Side-chain replacements in an antibody Fv against a Limimaricola metal-binding protein

The target is a metal-binding protein from Limimaricola, whose residues are written without a prefix: MDCITICATCAAPGEAPEGAVLAEALREGLSDGVVVRLVDCLNVCHSPVALSIRGAGKTAYLFAGVDPATQAAEIRKLADLYAEAPGGEITDARPLGRLRHGLIGRIPAG

The starting Fv, numbered sequentially along its heavy (H:) and light (L:) chains, is: VH: QVQLVQSGAEVKKPGASVKVSCKASGYTFKKHPLHWVRQAPGQGLEWMGYIDPKTSHAKYNEKFRGKATMTSDTSASTAYMELSSLRSDDTAVYYCARFAFDDDTLDYWGQGTTVTVSS VL: DIVMTQSPSTLSASVGDRVTITCKASQDVSEFVAWYQQKPGKAPKLLISDATTLQSGVPSRFSGSGSGTEFTLTISSLQPDDFATYFCQQDLNLPFTFGQGTKLEIK

Computed backbone of the complex, before any changes:
């Protein structure tokens, strides 16, 4: 079971948080092996929306600056690539389009 | 075939408002955000914002925050943009355009709606 | 906001010429540049996405190149149907931004 975790509370100054909007945008189009959850903070408040993907025994990835409307499809593609990749190791991020420019962290499984 | 058909030309006085419609066909309306782009007479193109029919979330170029309001009606496969407190420098052609995730850009455009603001 | 600067503003060329239009981004936009053609009184038409990908139905004399901050649109053999205004656009970050346009005149 792979988990996409989205920051619910981070927002640009003067703006409402967009994490819940991104989660709603992802309600459809993810495989049954993927869950989406909201958390209060991923410590990337200066670059909303922040999002991570993690699975048991897999490398984790952290992204920032995700736009809920223009990048929802890229997140779905991330979930598919991550599920297919051995150990969650994505070696070719070109299918992720703009999302790869938001990568701010990679946490190896071990 | 993908088609975006916009409402007809409008002539308005300063201070009025106008609501432009963009009716979509030939694709699943909820699957693609609709963007709005303006073009003032003899000028280039300027991105105004989008409406995402899937979530009803709108996002605006800061320049047009408070000027434009973008909405959609999924049951009618139609997006709307309302411009308030019209001024003469709001005179422009306003386009709706579909966001294509495969191309990361605006692949199909409406024919444009001319809004003329004059006293 | 990412500024897209096109050159030249106006380009005069003869049928059969090879023409090149340049677009410079104020920061690295990788391959996330599109090119549009606009004829008078018409909506823009997407020609090229992701800097180099030719859209279906667009003649093969059109091509795009570049990455990072500099991009070009090339018409290998100019045809009468090609005189129009051309725009580049970055789609890496919101707000999406367009170049100011290049008017291609046949002469």
């Amino acid at each position: 079971m792979d988990c996409i975790t989205i920051c619910a509370t981070c927002a640009a100054p003067g703006e409402a948080p967009e994490g819940a909007v991104l989660a709603e945008a992802l309600r459809e189009g993810l495989s049954d092996g993927v869950v989406v959850r909201l958390v209060d903070c991923l410590n990337v408040c200066h670059s909303p929306v922040a999002l991570s993907i993690r699975g048991a025994g897999k490398t984790a990835y952290l992204f920032a600056g995700v736009d809920p409307a223009t990048q929802a499809a890229e997140i779905r593609k991330l979930a598919d690539l991550y599920a297919e990749a051995p150990g969650g190791e994505i070696t070719d991020a070109r299918p992720l389009g703009r999302l790869r420019h938001g990568l701010i962290g990679r946490i190896p499984a071990g | 075939q993908v088609q975006l058909v916009q409402s007809g030309a409008e002539v308005k006085k300063p201070g009025a408002s106008v609501k432009v419609s963009c009716k979509a066909s030939g694709y699943t309306f909820k699957k693609h955000p609709l963007h709005w782009v303006r073009q003032a007479p003899g000028q280039g193109l300027e991105w105004m914002g989008y409406i995402d029919p899937k979530t009803s979330h709108a996002k605006y170029n800061e320049k047009f925050r408070g000027k434009a309001t973008m909405t959609s009606d999924t049951s009618a496969s139609t997006a709307y943009m309302e411009l308030s407190s019209l001024r003469s420098d709001d005179t422009a052609v306003y386009y709706c355009a579909r966001f294509a995730f495969d191309d990361d850009t605006l692949d199909y455009w409406g024919q444009g709606t001319t809004v003329t603001v004059s006293s | 906001d990412i500024v897209m600067t096109q050159s030249p503003s106006t380009l005069s060329a003869s049928v059969g010429d090879r023409v090149t239009i340049t677009c410079k981004a104020s920061q690295d936009v990788s391959e996330f540049v599109a090119w549009y053609q606009q004829k008078p009184g018409k909506a823009p038409k997407l020609l090229i996405s992701d800097a180099t990908t030719l859209q279906s139905g667009v003649p093969s004399r059109f091509s795009g190149s570049g990455s990072g901050t500099e991009f070009t649109l090339t018409i290998s053999s100019l045809q009468p149907d090609d005189f129009a205004t051309y725009f580049c656009q970055q789609d890496l970050n919101l707000p999406f931004t367009f170049g100011q346009g290049t008017k291609l005149e046949i002469k």

All structures and binding effects here come from computation rather than measurement.

Q: Is it correct to say that the L:T53N/L:N93R variant is predicted to outperform the starting design?

A: Yes, it is, and it becomes the parent, the design on which further replacements are made. Neither original residue has a steady partner on the target. L:N53 still has none, while L:R93, in CDR-L3, just grazes target H101. So faint a contact does not explain the gain, and either replacement could be responsible.

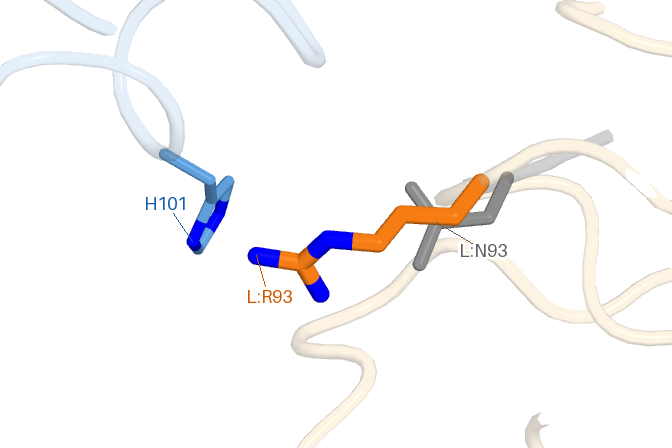
L:N93R beside target H101, with the old side chain gray, the new one orange and the target residue blue. Here and below, any dashes link polar atoms that lie close in one sampled model; the description keeps to bonds found in a majority of the models.

Q: H:D52V/H:T55M: keep or toss?

A: Toss; predicted binding is far worse. In the parent's CDR-H2, H:D52 rests against target A69, and H:T55 sits against the helical residues V21, E24 and A25. The variant cannot be placed reliably on the target. Methionine may be too long for that spot, but its effect cannot be separated from the valine's.

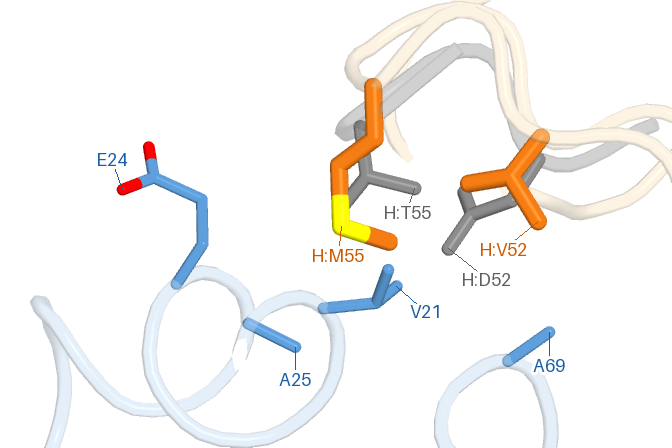
H:D52V/H:T55M with target V21, E24, A25 and A69.

Q: Does H:T55F/L:R93N do anything to binding at all?

A: Yes, it is predicted to weaken it greatly, and no dependable binding arrangement emerges. L:R93N restores asparagine where arginine only brushes target H101, while H:T55F puts a large ring where threonine meets V21, E24 and A25. Crowding at that helix is the likelier cause, though this trial alone cannot show it.

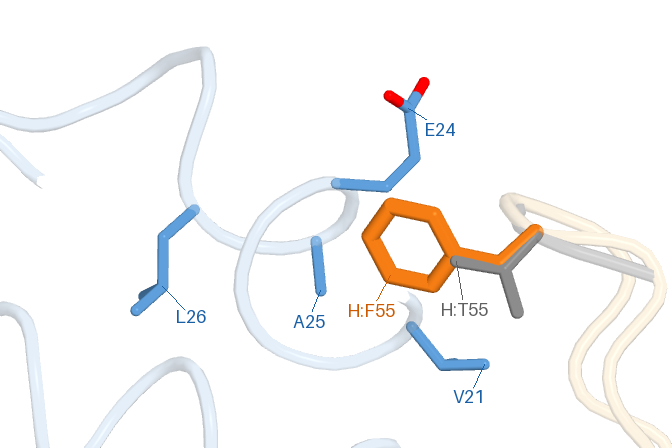
H:T55F laid onto the parent's pose, with target V21, E24, A25 and L26.

Q: Were the binder to carry H:D52T/H:T55N, how would it fare relative to the parent?

A: Far worse, by prediction, with no trustworthy structure to inspect. Both new side chains are polar and modest in size, yet threonine removes the charge beside target A69, and asparagine lacks the branched shape and methyl group that H:T55 offers the helix. Polarity alone appears insufficient for at least one of these positions.

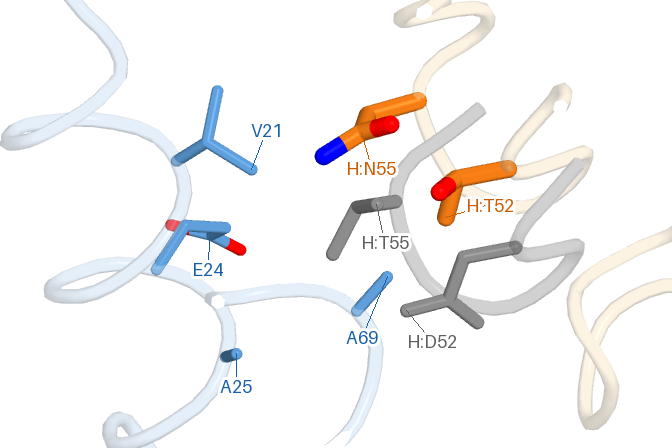
H:D52T/H:T55N with target V21, E24, A25 and A69.

Q: How would you characterise the effect of H:K54L/H:D104G on binding?

A: Favourable: computed binding improves, and both replacements join the parent. H:K54, in CDR-H2, hydrogen-bonds to the backbone of target A25 but lies near the similarly charged R76; leucine simply nestles against A25. H:D104, in CDR-H3, forms a salt bridge with target R98 but lies near the acidic E74. Glycine hardly reaches R98, which now pairs with L:D50 and L:D91, while framework H:R65 loses some packing against target E15. Relief of charge repulsion plausibly helps, though neither replacement is tested alone.

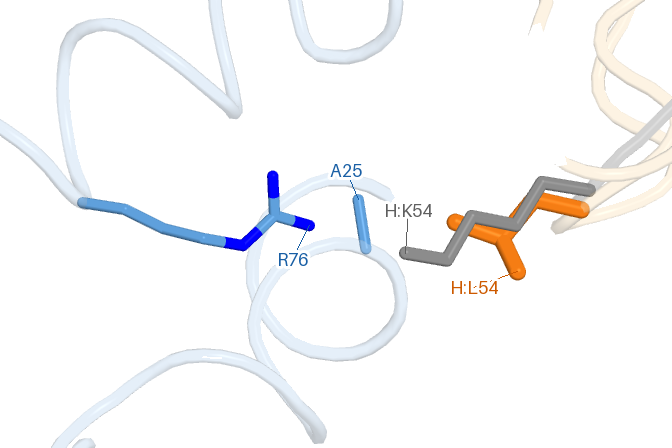
H:K54L with target A25 and R76.

Q: Is it correct to say that H:G104D/L:L94V outperforms this parent?

A: No; it is predicted to underperform. The restored H:D104 regains its salt bridge with target R98 and its closeness to E74, while L:D50 and L:D91 lose their bridges to R98. In CDR-L3, the shorter L:V94 only skims target D67, on which leucine rests. L:F96 gains a contact with target T70, apparently too little to compensate. This fits a penalty for aspartate at H:104, but the valine may contribute.

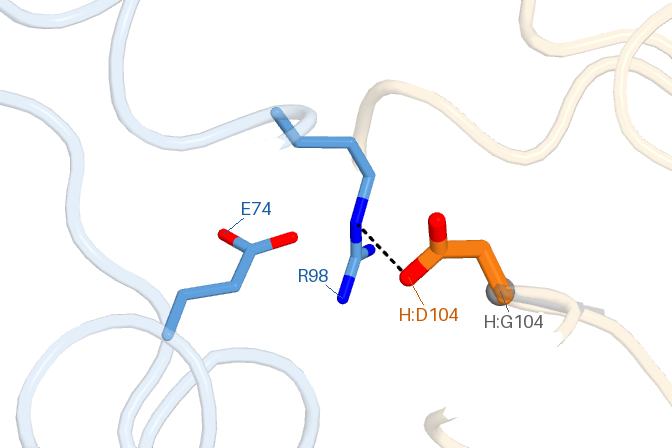
H:G104D with target E74 and R98.

Q: H:T55F on its own: keep or toss?

A: Toss; modelled binding falls sharply, and the Fv's placement becomes uncertain. Here the phenylalanine is isolated, so it could by itself account for the earlier H:T55F/L:R93N result. The helix surface formed by target V21, E24 and A25 probably lies too close to CDR-H2 to admit a ring in place of threonine.

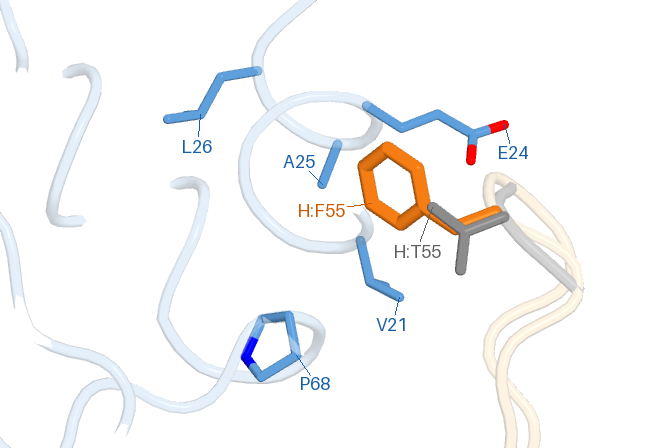
H:T55F laid onto the parent's pose, with target V21, E24, A25, L26 and P68.

Q: Does H:D52R/L:F32V make any difference to binding?

A: Yes, it is expected to weaken it severely, and no credible complex is found. Beside target A69, a short acid becomes a long base. In CDR-L1, the ring that lies across target G97, R98 and R100 shrinks to a valine. Excess bulk or reversed charge at the first site, or lost packing at the second, could each be to blame.

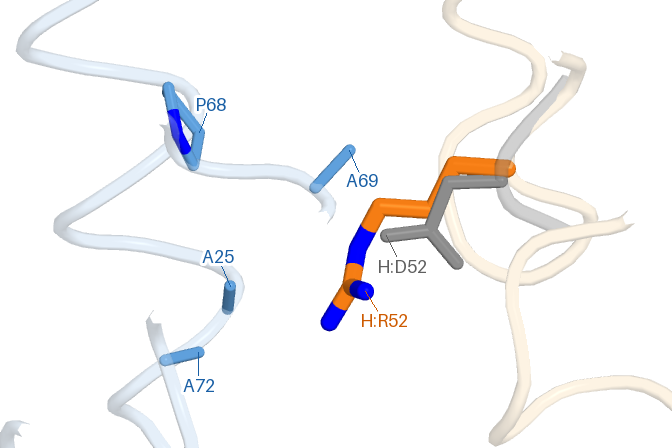
H:D52R with target A25, P68, A69 and A72.

Q: Were the binder to carry H:Y50N/L:F32Y, how would it fare?

A: Likely far worse than the parent; the prediction settles on no reliable structure. H:Y50, in CDR-H2, hydrogen-bonds to target D67 and presses against D67 and A69, and asparagine is probably too short to do both jobs. L:F32Y keeps the ring that meets G97, R98 and R100 and adds a hydroxyl. That looks milder, but the pair cannot show that it is harmless.

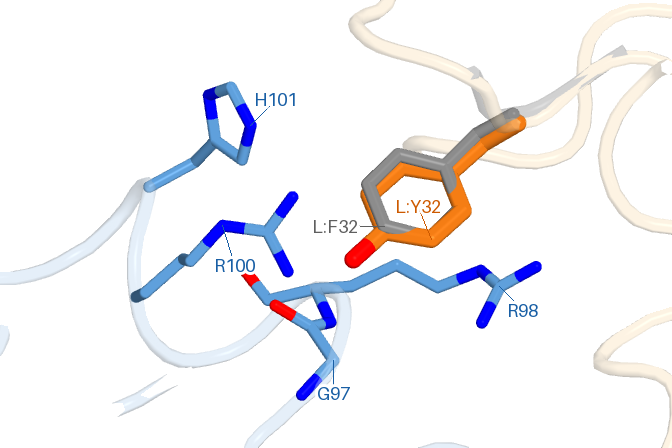
L:F32Y laid onto the parent's pose, with target G97, R98, R100 and H101.

Q: How would you characterise the effect of H:F99T/L:D91Q?

A: Strongly unfavourable: predicted binding suffers, and the new contacts cannot be read with confidence. In the parent, H:F99 of CDR-H3 leans on target T70, while L:D91 of CDR-L3 holds R98 through a backbone hydrogen bond and a salt bridge. Threonine offers less packing surface and glutamine has no charge, so both sites may be undermined.

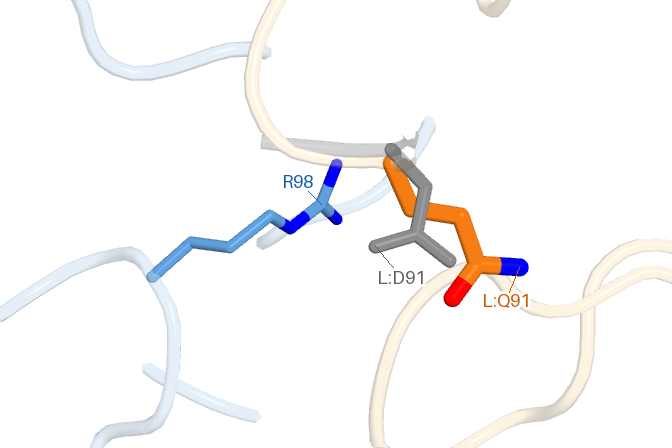
L:D91Q with target R98.

Q: Is it correct to say that L:F32E/L:L92E outperforms the parent?

A: No; it is computed to fall far short, without a convincing bound arrangement. L:F32 covers target G97, R98 and R100, and L:L92, in CDR-L3, lies against R98 and H101. Glutamates might seem natural partners for this basic patch, but arginine also offers a flat face and a hydrocarbon stem to pack against. The result suggests that added charge cannot stand in for that packing.

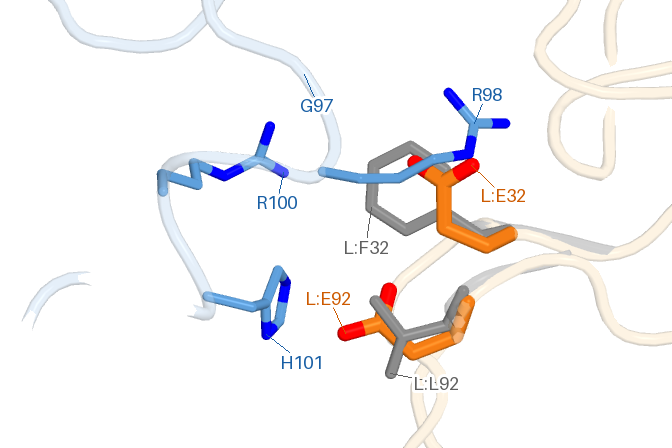
L:F32E/L:L92E laid onto the parent's pose, with target G97, R98, R100 and H101.

Q: H:P33L/L:S30D: keep or toss, binding-wise?

A: Toss; the prediction is much worse. In CDR-L1, L:D30 retains serine's hydrogen bond to target H101, packs against it too, and adds a salt bridge with R100. In CDR-H1, H:L33 reaches target T70 as well as proline's partner, A69. However, H:T55 loses its contacts with V21 and A25. Perhaps the larger leucine nudges the heavy chain off that helix, outweighing the local gains.

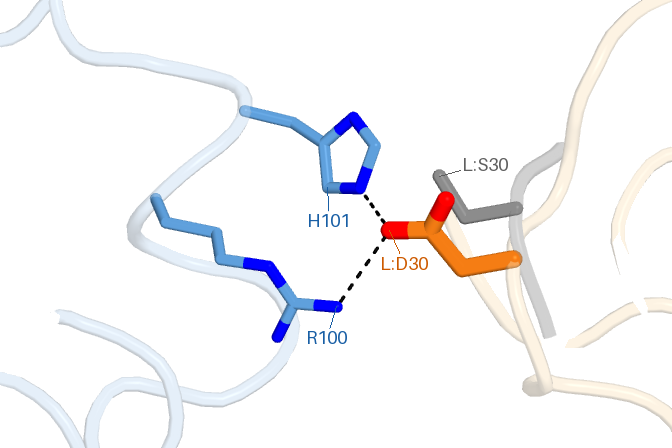
L:S30D with target R100 and H101.

Q: Does H:F101H do anything to binding at all?

A: Yes, it is predicted to strengthen it, and this variant becomes the parent. In CDR-H3, phenylalanine touches target T70 and A73, whereas histidine touches only A73. The gain belongs to this one replacement, although the contacts do not explain it. A smaller, more polar ring may simply sit more comfortably here.

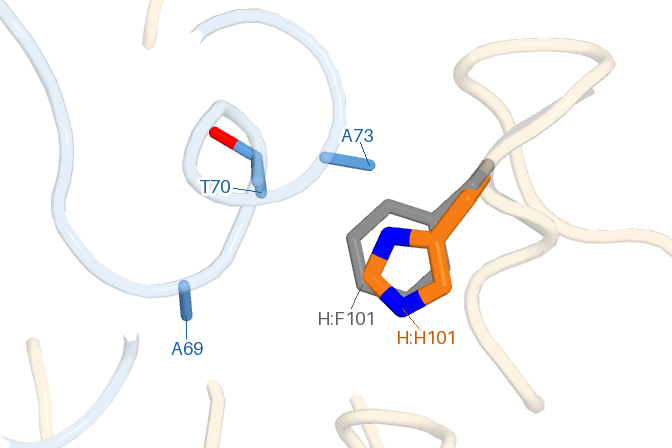
H:F101H with target A69, T70 and A73.

Q: Were the binder to carry H:Y50G/L:L92K, how would it compare with the parent?

A: It is expected to bind far less well, and its position on the target is unresolved. Glycine removes the ring and hydroxyl with which H:Y50 engages target D67 and A69. Lysine brings positive charge to where L:L92 meets R98 and H101. A cavity and a repulsion are both plausible, and their shares are unknown.

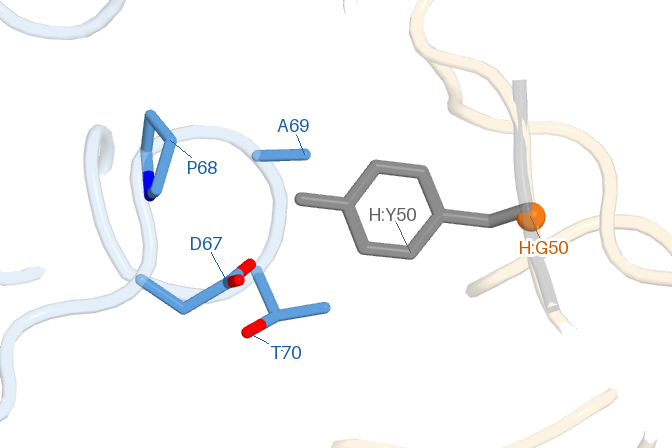
H:Y50G laid onto the parent's pose, with target D67, P68, A69 and T70.

Q: How would you characterise the effect of H:D52M/H:H57L?

A: Unfavourable: modelled binding suffers greatly. In CDR-H2, H:M52 keeps the contact with target A69 and adds V21 and P68. H:L57 still meets E18 and V21 and adds P68, but loses histidine's hydrogen bond to E18. Meanwhile H:L54 and H:T55 both let go of A25, and L:L94 leaves D67. The new hydrophobic contacts seem to come at the expense of the surrounding fit.

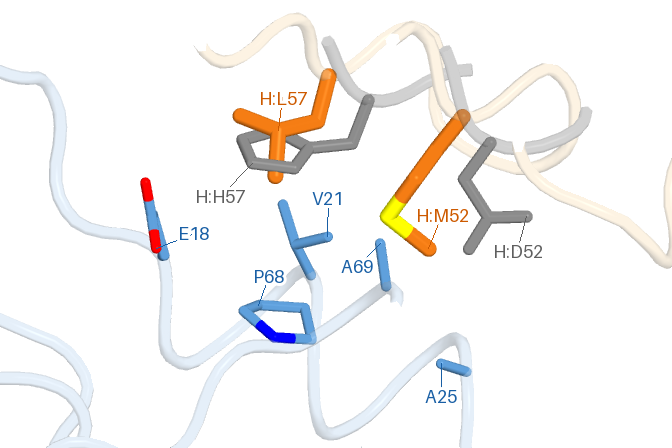
H:D52M/H:H57L with target E18, V21, A25, P68 and A69.

The best design of the series carries H:K54L/H:F101H/H:D104G/L:T53N/L:N93R. It is predicted to bind far better than the start, with a confidently modelled interface.

Its sequence is: VH: QVQLVQSGAEVKKPGASVKVSCKASGYTFKKHPLHWVRQAPGQGLEWMGYIDPLTSHAKYNEKFRGKATMTSDTSASTAYMELSSLRSDDTAVYYCARFAHDDGTLDYWGQGTTVTVSS VL: DIVMTQSPSTLSASVGDRVTITCKASQDVSEFVAWYQQKPGKAPKLLISDATNLQSGVPSRFSGSGSGTEFTLTISSLQPDDFATYFCQQDLRLPFTFGQGTKLEIK

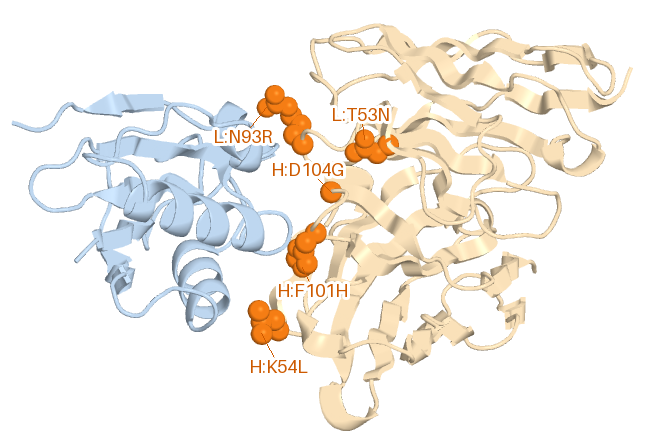
The whole final complex, with the target pale blue, the binder pale orange and the side chains that differ from the start as orange spheres.

What, then, does this target want? Along its helix from E18 to A25, the predictions favour a compact threonine at H:55 and hydrogen bonding from H:H57 to E18. Around target D67 to T70, they favour keeping the aromatic H:Y50 and H:F99, the small H:P33 and H:D52, and L:L94, with H:K59 bridging to both E18 and D67. Beside target A73, histidine is preferred to phenylalanine at H:101.

At the target's basic patch, G97 to H101, the favoured design combines hydrophobic packing from L:F32 and L:L92 with polar contacts from L:S30, L:E31 and L:D91. It also has the uncharged H:L54 and H:G104 in place of charges that match target R76 and E74.

Most of these preferences are inferred from paired replacements; only those at H:55 and H:101 are isolated. With that caution, the predictions favour avoiding like charges across the interface, bulk at H:52 or H:55, charged replacements for the light chain's packing residues, and extra contacts that draw CDR-H2 away from the target helix.